# Fitting a nanobody to the helices of a DUF5082 protein

A lone tyrosine sits among leucines and charged side chains on a helical face of the target, a DUF5082 domain-containing protein from Bacillota. The binder is a nanobody, and each design mutates the baseline, meaning the best design so far. All structures and outcomes here are computed, not measured.

Target sequence: MTLASYYSLLRKKGEELQRVYHCEAKLLNSQAEFQAYQRFVMEPELSSNTWDGKKAEKFQQIRHEDMLESYQDMMEQQFSVVFDQLSAKANDIKEEINLIRQMIAQLEAQQAEQ

Starting nanobody: QVQLVESGGGLVQAGGSLRLSCAASGSIDKNYRMGWYRQAPGKERELVAAIDFSDGFIYYADSVKGRFTISRDNAKNTVYLQMNSLKPEDTAVYYCAALRPRGYQFYWGQGTQVTVSS

Structure prediction before any mutation:
């Protein structure tokens, strides 16, 4: 395989990793939004710097106590599963990138010895 | 708990440079990834650069490759973002973030404004 093909593959893998991290960022924003809803339901006073009240009104339609606790547990399990999958995917891509970098370094060293 | 404090933002002319710092207080171990996100008005936060403490892996968004450099100082639990060749489209609030992927924990700083004038 040529240096040019290794650099091309490295770029492709970097793009894949960026997409994984982008998905993490979007999921984090969604989780932070959901946690703000949970805090509002449990503590009626809202923090002045977290959120608008329209989303709080929507969440109040969910009758709570045991139902809210079950809903929270389900959502946290689903977030955890998705983050684990994204983390595993990111680690696989990073391993591939490190291998490609090693191959590039070997080929560049061979060329310098020429 | 982890607290993150950003500094180094400001107003700069296009083509100029700024260096952002993020000091972490509390327990940061090798299972954390730290990085910089930015958010322009009316847009979603986007990842700009990140460094994984477990293996030193560094990531850059394509829009900043070759212009921005992320680094860390392990002794101070501090992460830096050196921003060179700044463009007006780099204008945003820059947030430091710390993420522990397994066992999921996430922390944001308060953000620091970067404004690049043309």
């Amino acid at each position: 395989m040529t240096l040019a093909s290794y650099y091309s593959l490295l770029r492709k893998k970097g793009e894949e990793l960026q997409r994984v991290y982008h998905c993490e960022a979007k999921l984090l924003n969604s989780q932070a939004e959901f946690q703000a809803y949970q805090r509002f339901v449990m503590e009626p006073e809202l923090s002045s710097n977290t959120w608008d009240g329209k989303k709080a009104e929507k969440f109040q339609q969910i009758r709570h106590e045991d139902m809210l606790e079950s809903y929270q547990d389900m959502m946290e399990q689903q977030f955890s599963v998705v983050f684990d999958q994204l983390s595993a995917k990111a680690n696989d891509i990073k391993e591939e990138i490190n291998l490609i970098r090693q191959m590039i370094a070997q080929l560049e060293a061979q060329q310098a010895e020429q | 708990q982890v607290q993150l404090v950003e500094s180094g933002g400001g107003l700069v002319q296009a083509g100029g440079s700024l260096r952002l710092s993020c000091a972490a207080s509390g327990s940061i171990d090798k299972n954390y990834r730290m990085g910089w996100y930015r958010q322009a008005p009316g847009k979603e936060r986007e990842l700009v650069a990140a460094i994984d403490f477990s293996d030193g892996f560094i990531y850059y968004a394509d829009s900043v490759k070759g212009r921005f450099t992320i680094s860390r100082d392990n002794a101070k639990n501090t992460v830096y973002l050196q921003m060179n060749s700044l463009k007006p489209e780099d204008t945003a609030v820059y947030y430091c973030a710390a993420l522990r992927p397994r066992g999921y924990q996430f922390y944001w700083g308060q953000g620091t404004q970067v404004t690049v004038s043309s």

Residues are numbered sequentially along each chain, not by an antibody scheme. Mutations always refer to the binder.

## Y59→Q and F106→D

What happens when the aromatic residues at CDR2 position 59 and CDR3 position 106 become glutamine and aspartate?

Prediction: The design ranks worse than the starting nanobody, which remains the baseline. Neither can be placed reliably on the target, so contacts cannot explain the difference.

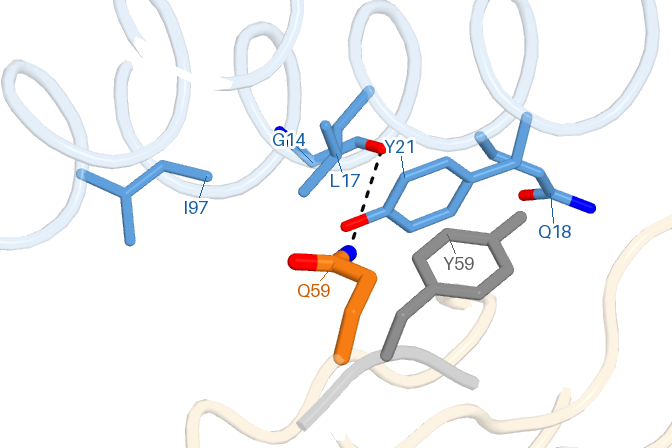
Y59→Q near target L17, Q18 and Y21, with the old side chain in gray, the new one in orange and target residues in blue. These views use one predicted model apiece and draw its polar contacts as dashes; some don't hold up in repeat predictions, and the text doesn't count them.

## Y104→W and F106→L

How does CDR3 fare with tryptophan at 104 and leucine at 106?

Prediction: This pair outperforms the start in silico and becomes the baseline. A defined pose emerges, with binder W104 against target Q31, E76, F79, S80 and F83, and binder L106 against target A25 and L28. Both side chains plausibly cover hydrophobic surface, but their contributions cannot be separated.

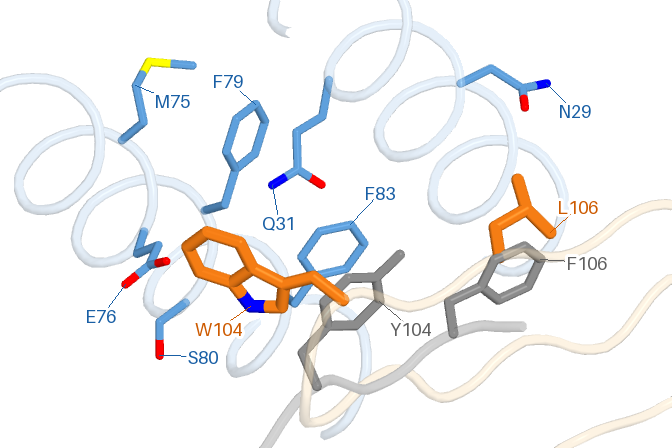
Y104→W and F106→L with target Q31, E76, F79, S80 and F83.

## D52→Q

What follows from exchanging a CDR2 aspartate for the longer, neutral glutamine?

Prediction: The mutation is expected to reduce affinity, and the baseline keeps D52. That aspartate forms a salt bridge with target K94, whereas glutamine only grazes the lysine. Losing the charge pair is the likely cost.

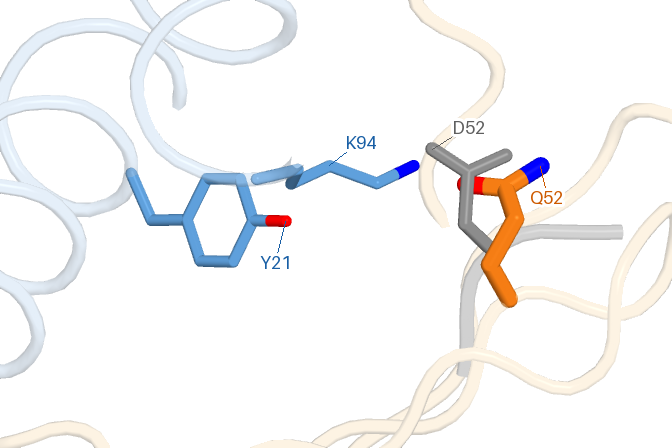
D52→Q beside target Y21 and K94.

## Y59→D and L99→A

How does aspartate at 59 combine with alanine at CDR3 position 99?

Prediction: The combination is strongly disfavored by the calculation and is dropped. In the baseline, binder Y59 rests on target Q18 and Y21, and binder L99 on target E24, A25 and L28. The mutant has no dependable pose. Both replacements probably remove useful packing surface, though either could dominate.

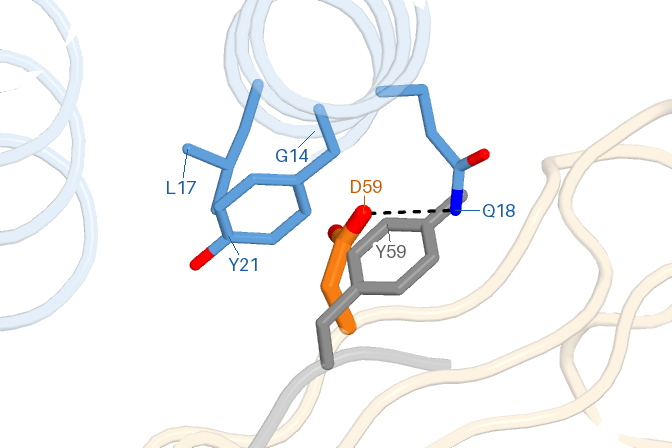
Y59→D near target G14, L17, Q18 and Y21.

## F57→W and Y59→W

What if the CDR2 rings at 57 and 59 both grow into tryptophan?

Prediction: The design ranks far worse, so the baseline stands. Binder F57 lies against target L17, K94, I97 and N98, while binder Y59 covers target Q18 and Y21. With the tryptophans, the nanobody's placement becomes uncertain. One or both rings may be too bulky for this surface.

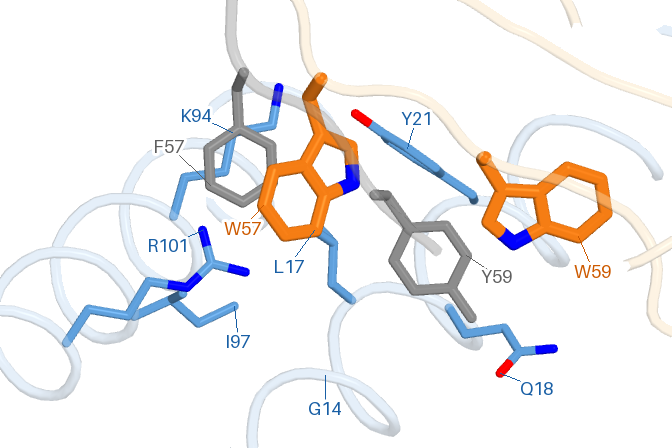
F57→W and Y59→W among target L17, Q18, Y21, K94 and I97.

## F57→L

How does leucine compare with phenylalanine at 57 when nothing else changes?

Prediction: Predicted affinity is far lower, and binder F57 stays. Its contacts with target L17, K94, I97 and N98 give way to an unresolved pose. Leucine is also hydrophobic, which suggests that this spot needs the size and flat shape of the phenyl ring.

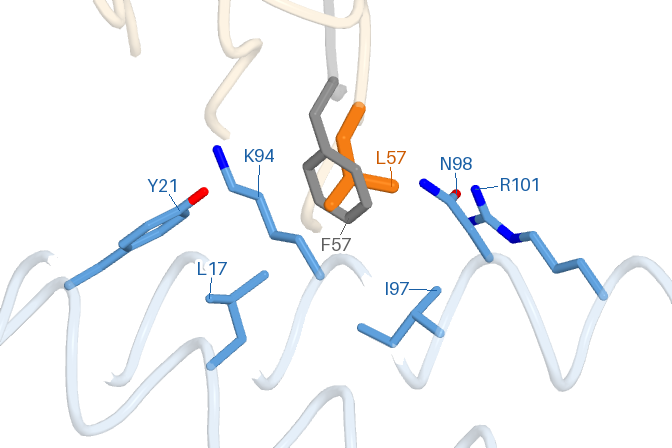
F57→L with target L17, K94, I97 and N98.

## R100→N

What is the effect of replacing the arginine at CDR3 position 100 with asparagine?

Prediction: The calculation favors the mutation, and N100 joins the baseline. Neither side chain holds a steady contact with the target. Elsewhere, the backbone of binder I58 gains a hydrogen bond to target R101, and binder P101 meets target F83. Binder L99 loses target E24, and binder L106 loses target A25. The benefit seems indirect, perhaps through how the loop settles.

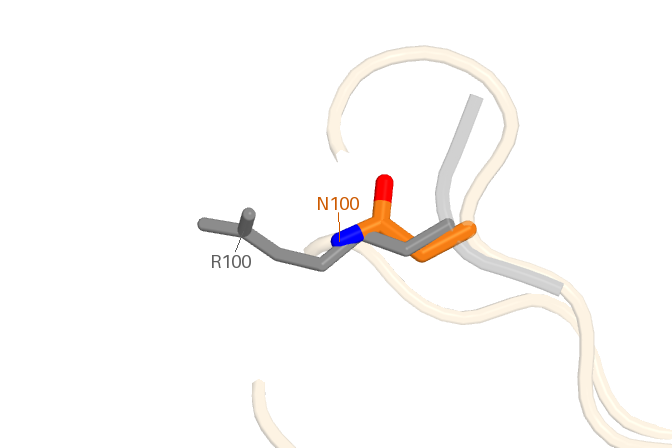
R100→N, with no target residue near enough to be drawn.

## D52→Y and F57→M

How does CDR2 respond to tyrosine at 52 together with methionine at 57?

Prediction: The design underperforms heavily in silico and is set aside. It removes both the charge that pairs with target K94 and the ring that sits on target L17, K94, I97 and N98, and no reliable pose remains. The single mutations at these positions suggest that both losses could matter.

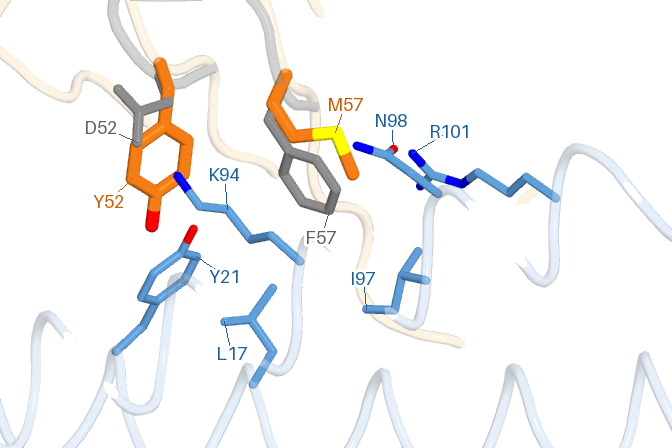
D52→Y and F57→M, laid onto the earlier design's pose, near target L17, K94, I97 and N98.

## Y59→D and P101→D

What comes of placing aspartate at both 59 and CDR3 position 101?

Prediction: This pair is expected to reduce affinity sharply, leaving the baseline unchanged. Binder residue 59 trades target G14, Q18 and Y21 for L17. Binder residue 101 keeps target F83 but loses E24, whose negative charge might repel an aspartate. Among other rearrangements, the hydrogen bond from binder I58 to target R101 disappears. Neither mutation can be blamed alone.

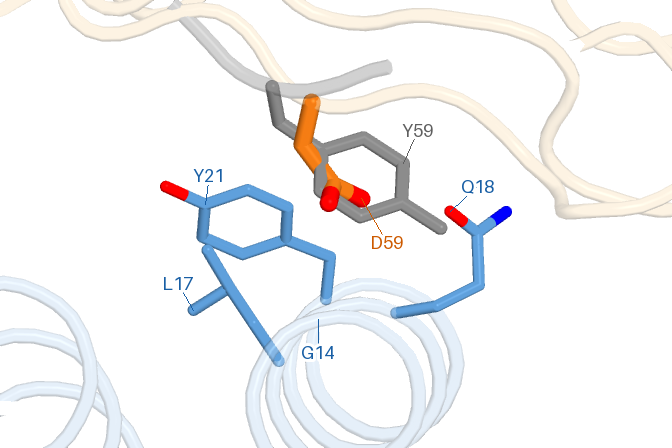
Y59→D alongside target G14, L17, Q18 and Y21.

## W104→Y and Q105→R

What happens when 104 returns to tyrosine and its neighbor becomes arginine?

Prediction: The design ranks better, and both mutations carry forward. Binder W104 reaches target Q31, F79, S80 and F83, while Y104 retains only F83. Binder residue 105 skims target L28 before and after, and a salt bridge between binder D62 and target R11 is lost. These contacts do not account for the gain.

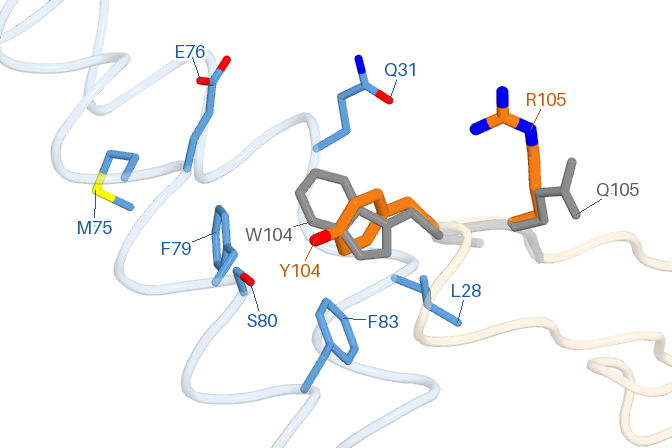
W104→Y and Q105→R with target L28, Q31, F79, S80 and F83.

## N100→H and Y104→I

Where do histidine at 100 and isoleucine at 104 leave the design?

Prediction: It ranks far worse than the baseline and is not kept. Binder residue 100 still has no lasting target contact. Binder Y104 lies on target F83, but I104 merely brushes target L28 and Q31, and binder P101 also loses F83. Weaker packing on that ring is a plausible cause, although the histidine may contribute.

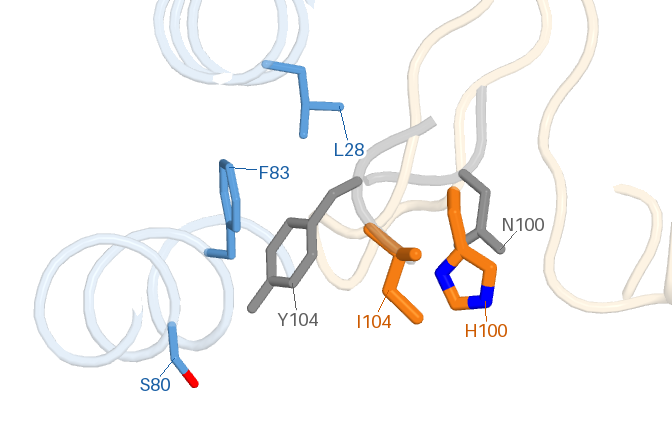
N100→H and Y104→I with target L28, S80 and F83.

## R33→L and Y59→I

How do leucine at CDR1 position 33 and isoleucine at 59 perform together?

Prediction: Computed affinity is much lower, so neither is adopted. Binder L33 preserves the arginine's contact with target Y21 but cannot form its salt bridge with target E24. Binder I59 also keeps Y21, while exchanging target Q18 for L17. The backbone hydrogen bond to target R101 goes too. New framework contacts, including a salt bridge from binder E44 to target K26, apparently fail to compensate.

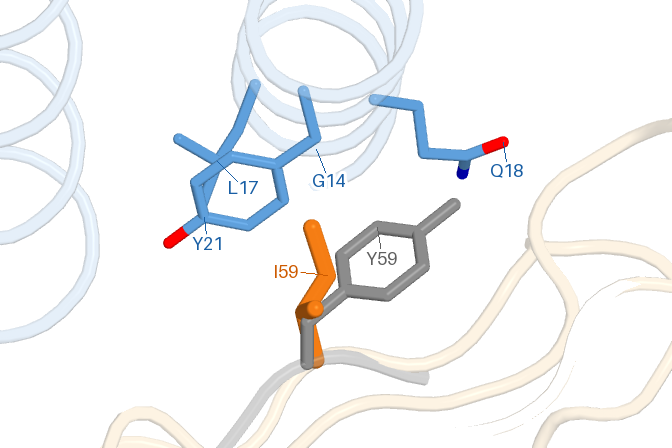
Y59→I near target G14, L17, Q18 and Y21.

## I58→T

What does the polar threonine do in place of isoleucine at CDR2 position 58?

Prediction: The design ranks about the same, and the baseline retains I58. Either residue forms a hydrogen bond to target R101 through its backbone, which probably explains why this side-chain swap matters so little.

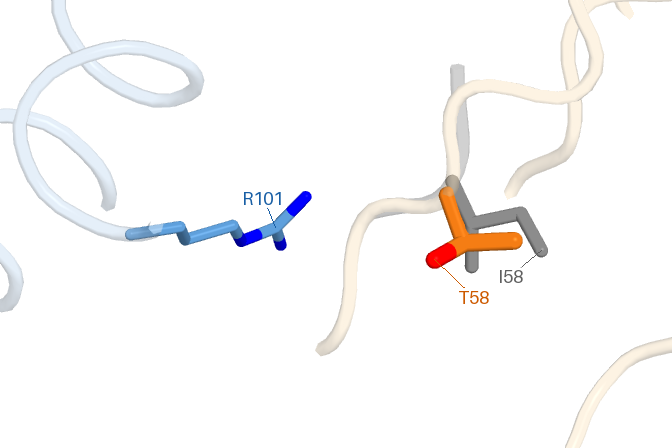
I58→T beside target R101.

## Y59→G

What if glycine removes the side chain at 59 altogether?

Prediction: The mutant underperforms in silico, and the tyrosine stays. Binder Y59 leans on target Q18 and Y21, whereas glycine hardly reaches Q18. Binder F57 loses target N98, and binder I58 loses its bond to target R101. Binder L47 and A50 pick up target Q18 and Y21, respectively, perhaps making up for part of the missing ring.

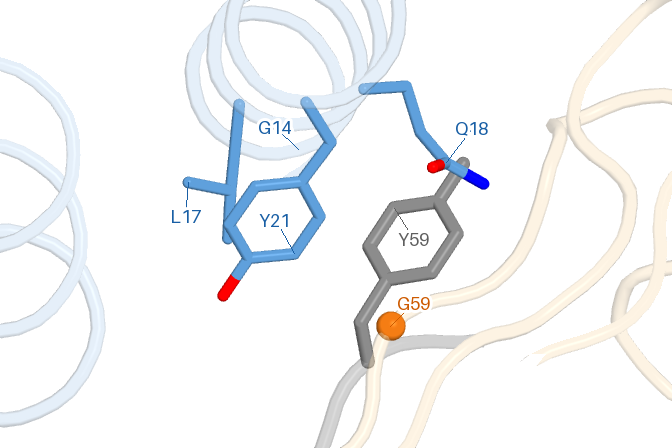
Y59→G with target G14, L17, Q18 and Y21.

## R33→F

How does an aromatic ring at 33 compare with arginine?

Prediction: Phenylalanine is heavily disfavored by the calculation, and the baseline holds. Binder R33 both lies along target Y21 and pairs with target E24, while the mutant has no trustworthy pose. A ring could in principle stack on tyrosine, but it offers glutamate no opposite charge, so the salt bridge appears important.

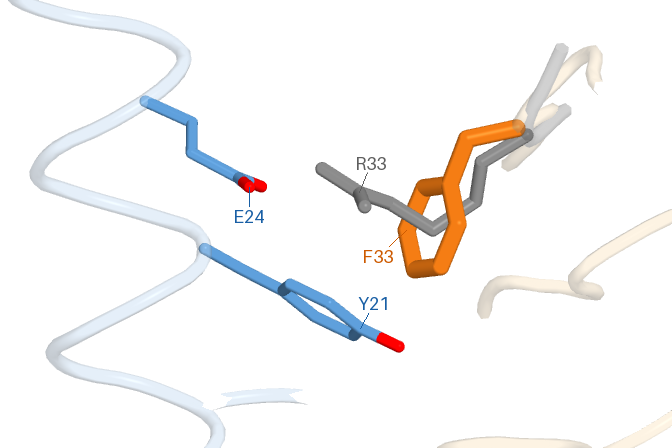
R33→F, laid onto the earlier design's pose, beside target Y21 and E24.

## I58→T and G103→T

What results from threonine at both 58 and CDR3 position 103?

Prediction: The design ranks far worse and is discarded. The pose shifts, and the backbone of binder residue 58 bonds to target Q18 instead of R101. Binder R33 ends up near the like-charged target K94. Binder residue 103 has no stable target contact in either form. Since I58→T alone changes little, G103→T is implicated, by itself or in combination, possibly because the loop needs glycine's flexibility.

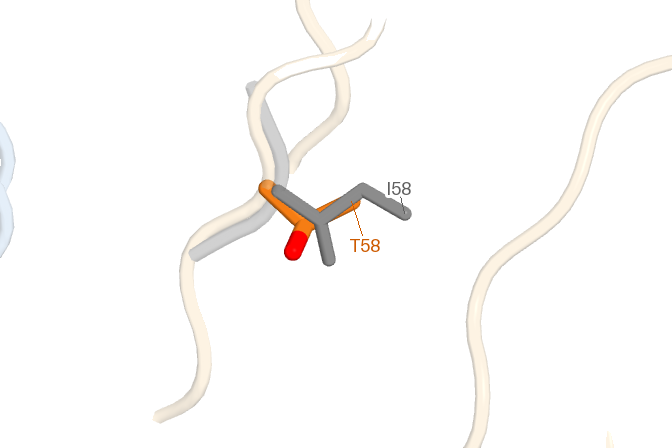
I58→T, with the old binder laid onto the new pose and no target residue close enough to be drawn.

## L106→D

What is the outcome when the leucine at 106 becomes aspartate?

Prediction: Modelled affinity is far lower, so leucine remains. Binder L106 nestles against target L28, which aspartate scarcely meets. Binder Y104 also loses target F83, although binder Y59 gains a hydrogen bond to target Q18. A charged group probably suits this hydrophobic spot poorly because it is costly to remove from water.

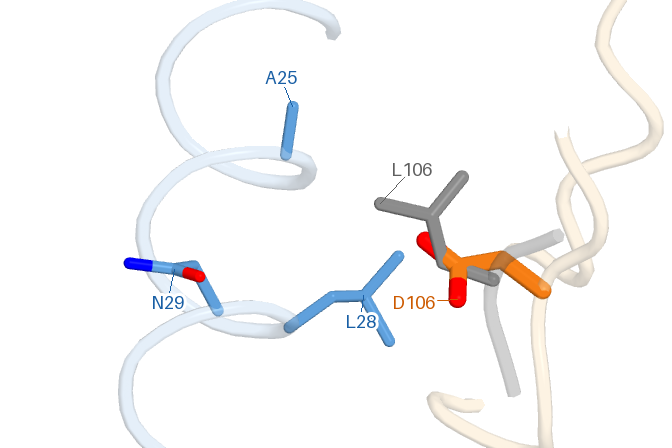
L106→D near target A25, L28 and N29.

## R100→N, Q105→R and F106→L

The best design overall is the baseline established by W104→Y and Q105→R. It ranks far better than the start, and its predicted interface is moderately confident. With position 104 back at tyrosine, its net mutations are R100→N, Q105→R and F106→L.

Final nanobody: QVQLVESGGGLVQAGGSLRLSCAASGSIDKNYRMGWYRQAPGKERELVAAIDFSDGFIYYADSVKGRFTISRDNAKNTVYLQMNSLKPEDTAVYYCAALNPRGYRLYWGQGTQVTVSS

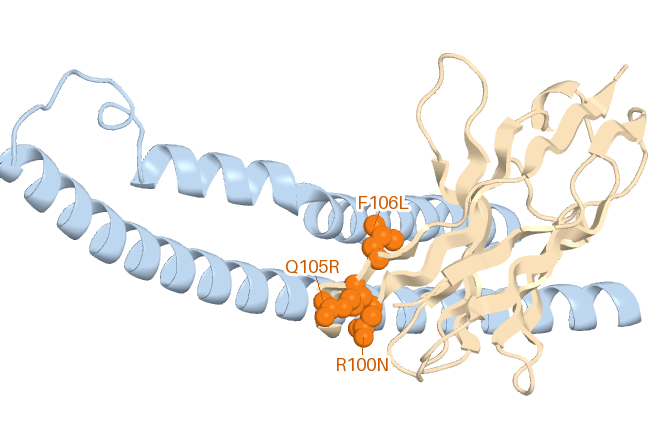
The whole final complex, with the target in pale blue, the binder in pale orange and side chains that differ from the start as orange spheres.

## What does this target want from a binder?

The predictions favor aromatic packing supported by complementary charges. In CDR2, they prefer phenylalanine at 57 against target L17, K94, I97 and N98, and tyrosine at 59 against target Q18 and Y21. They also favor binder R33 opposite target E24 and binder D52 opposite target K94. Further modelled salt bridges, from binder D55 to target K94 and binder R102 to target D84, are untested by mutation.

In CDR3, the favored design covers target A25, L28 and F83 with binder L99, P101, Y104 and L106, and the evidence for a hydrophobic side chain is clearest at 106. Asparagine is preferred to arginine at 100, and glycine probably to threonine at 103, even without steady target contact.

The calculations argue against removing the charge at binder position 33 or 52, giving up the ring at 57 or 59, enlarging both rings together, or placing an acid beside target L28.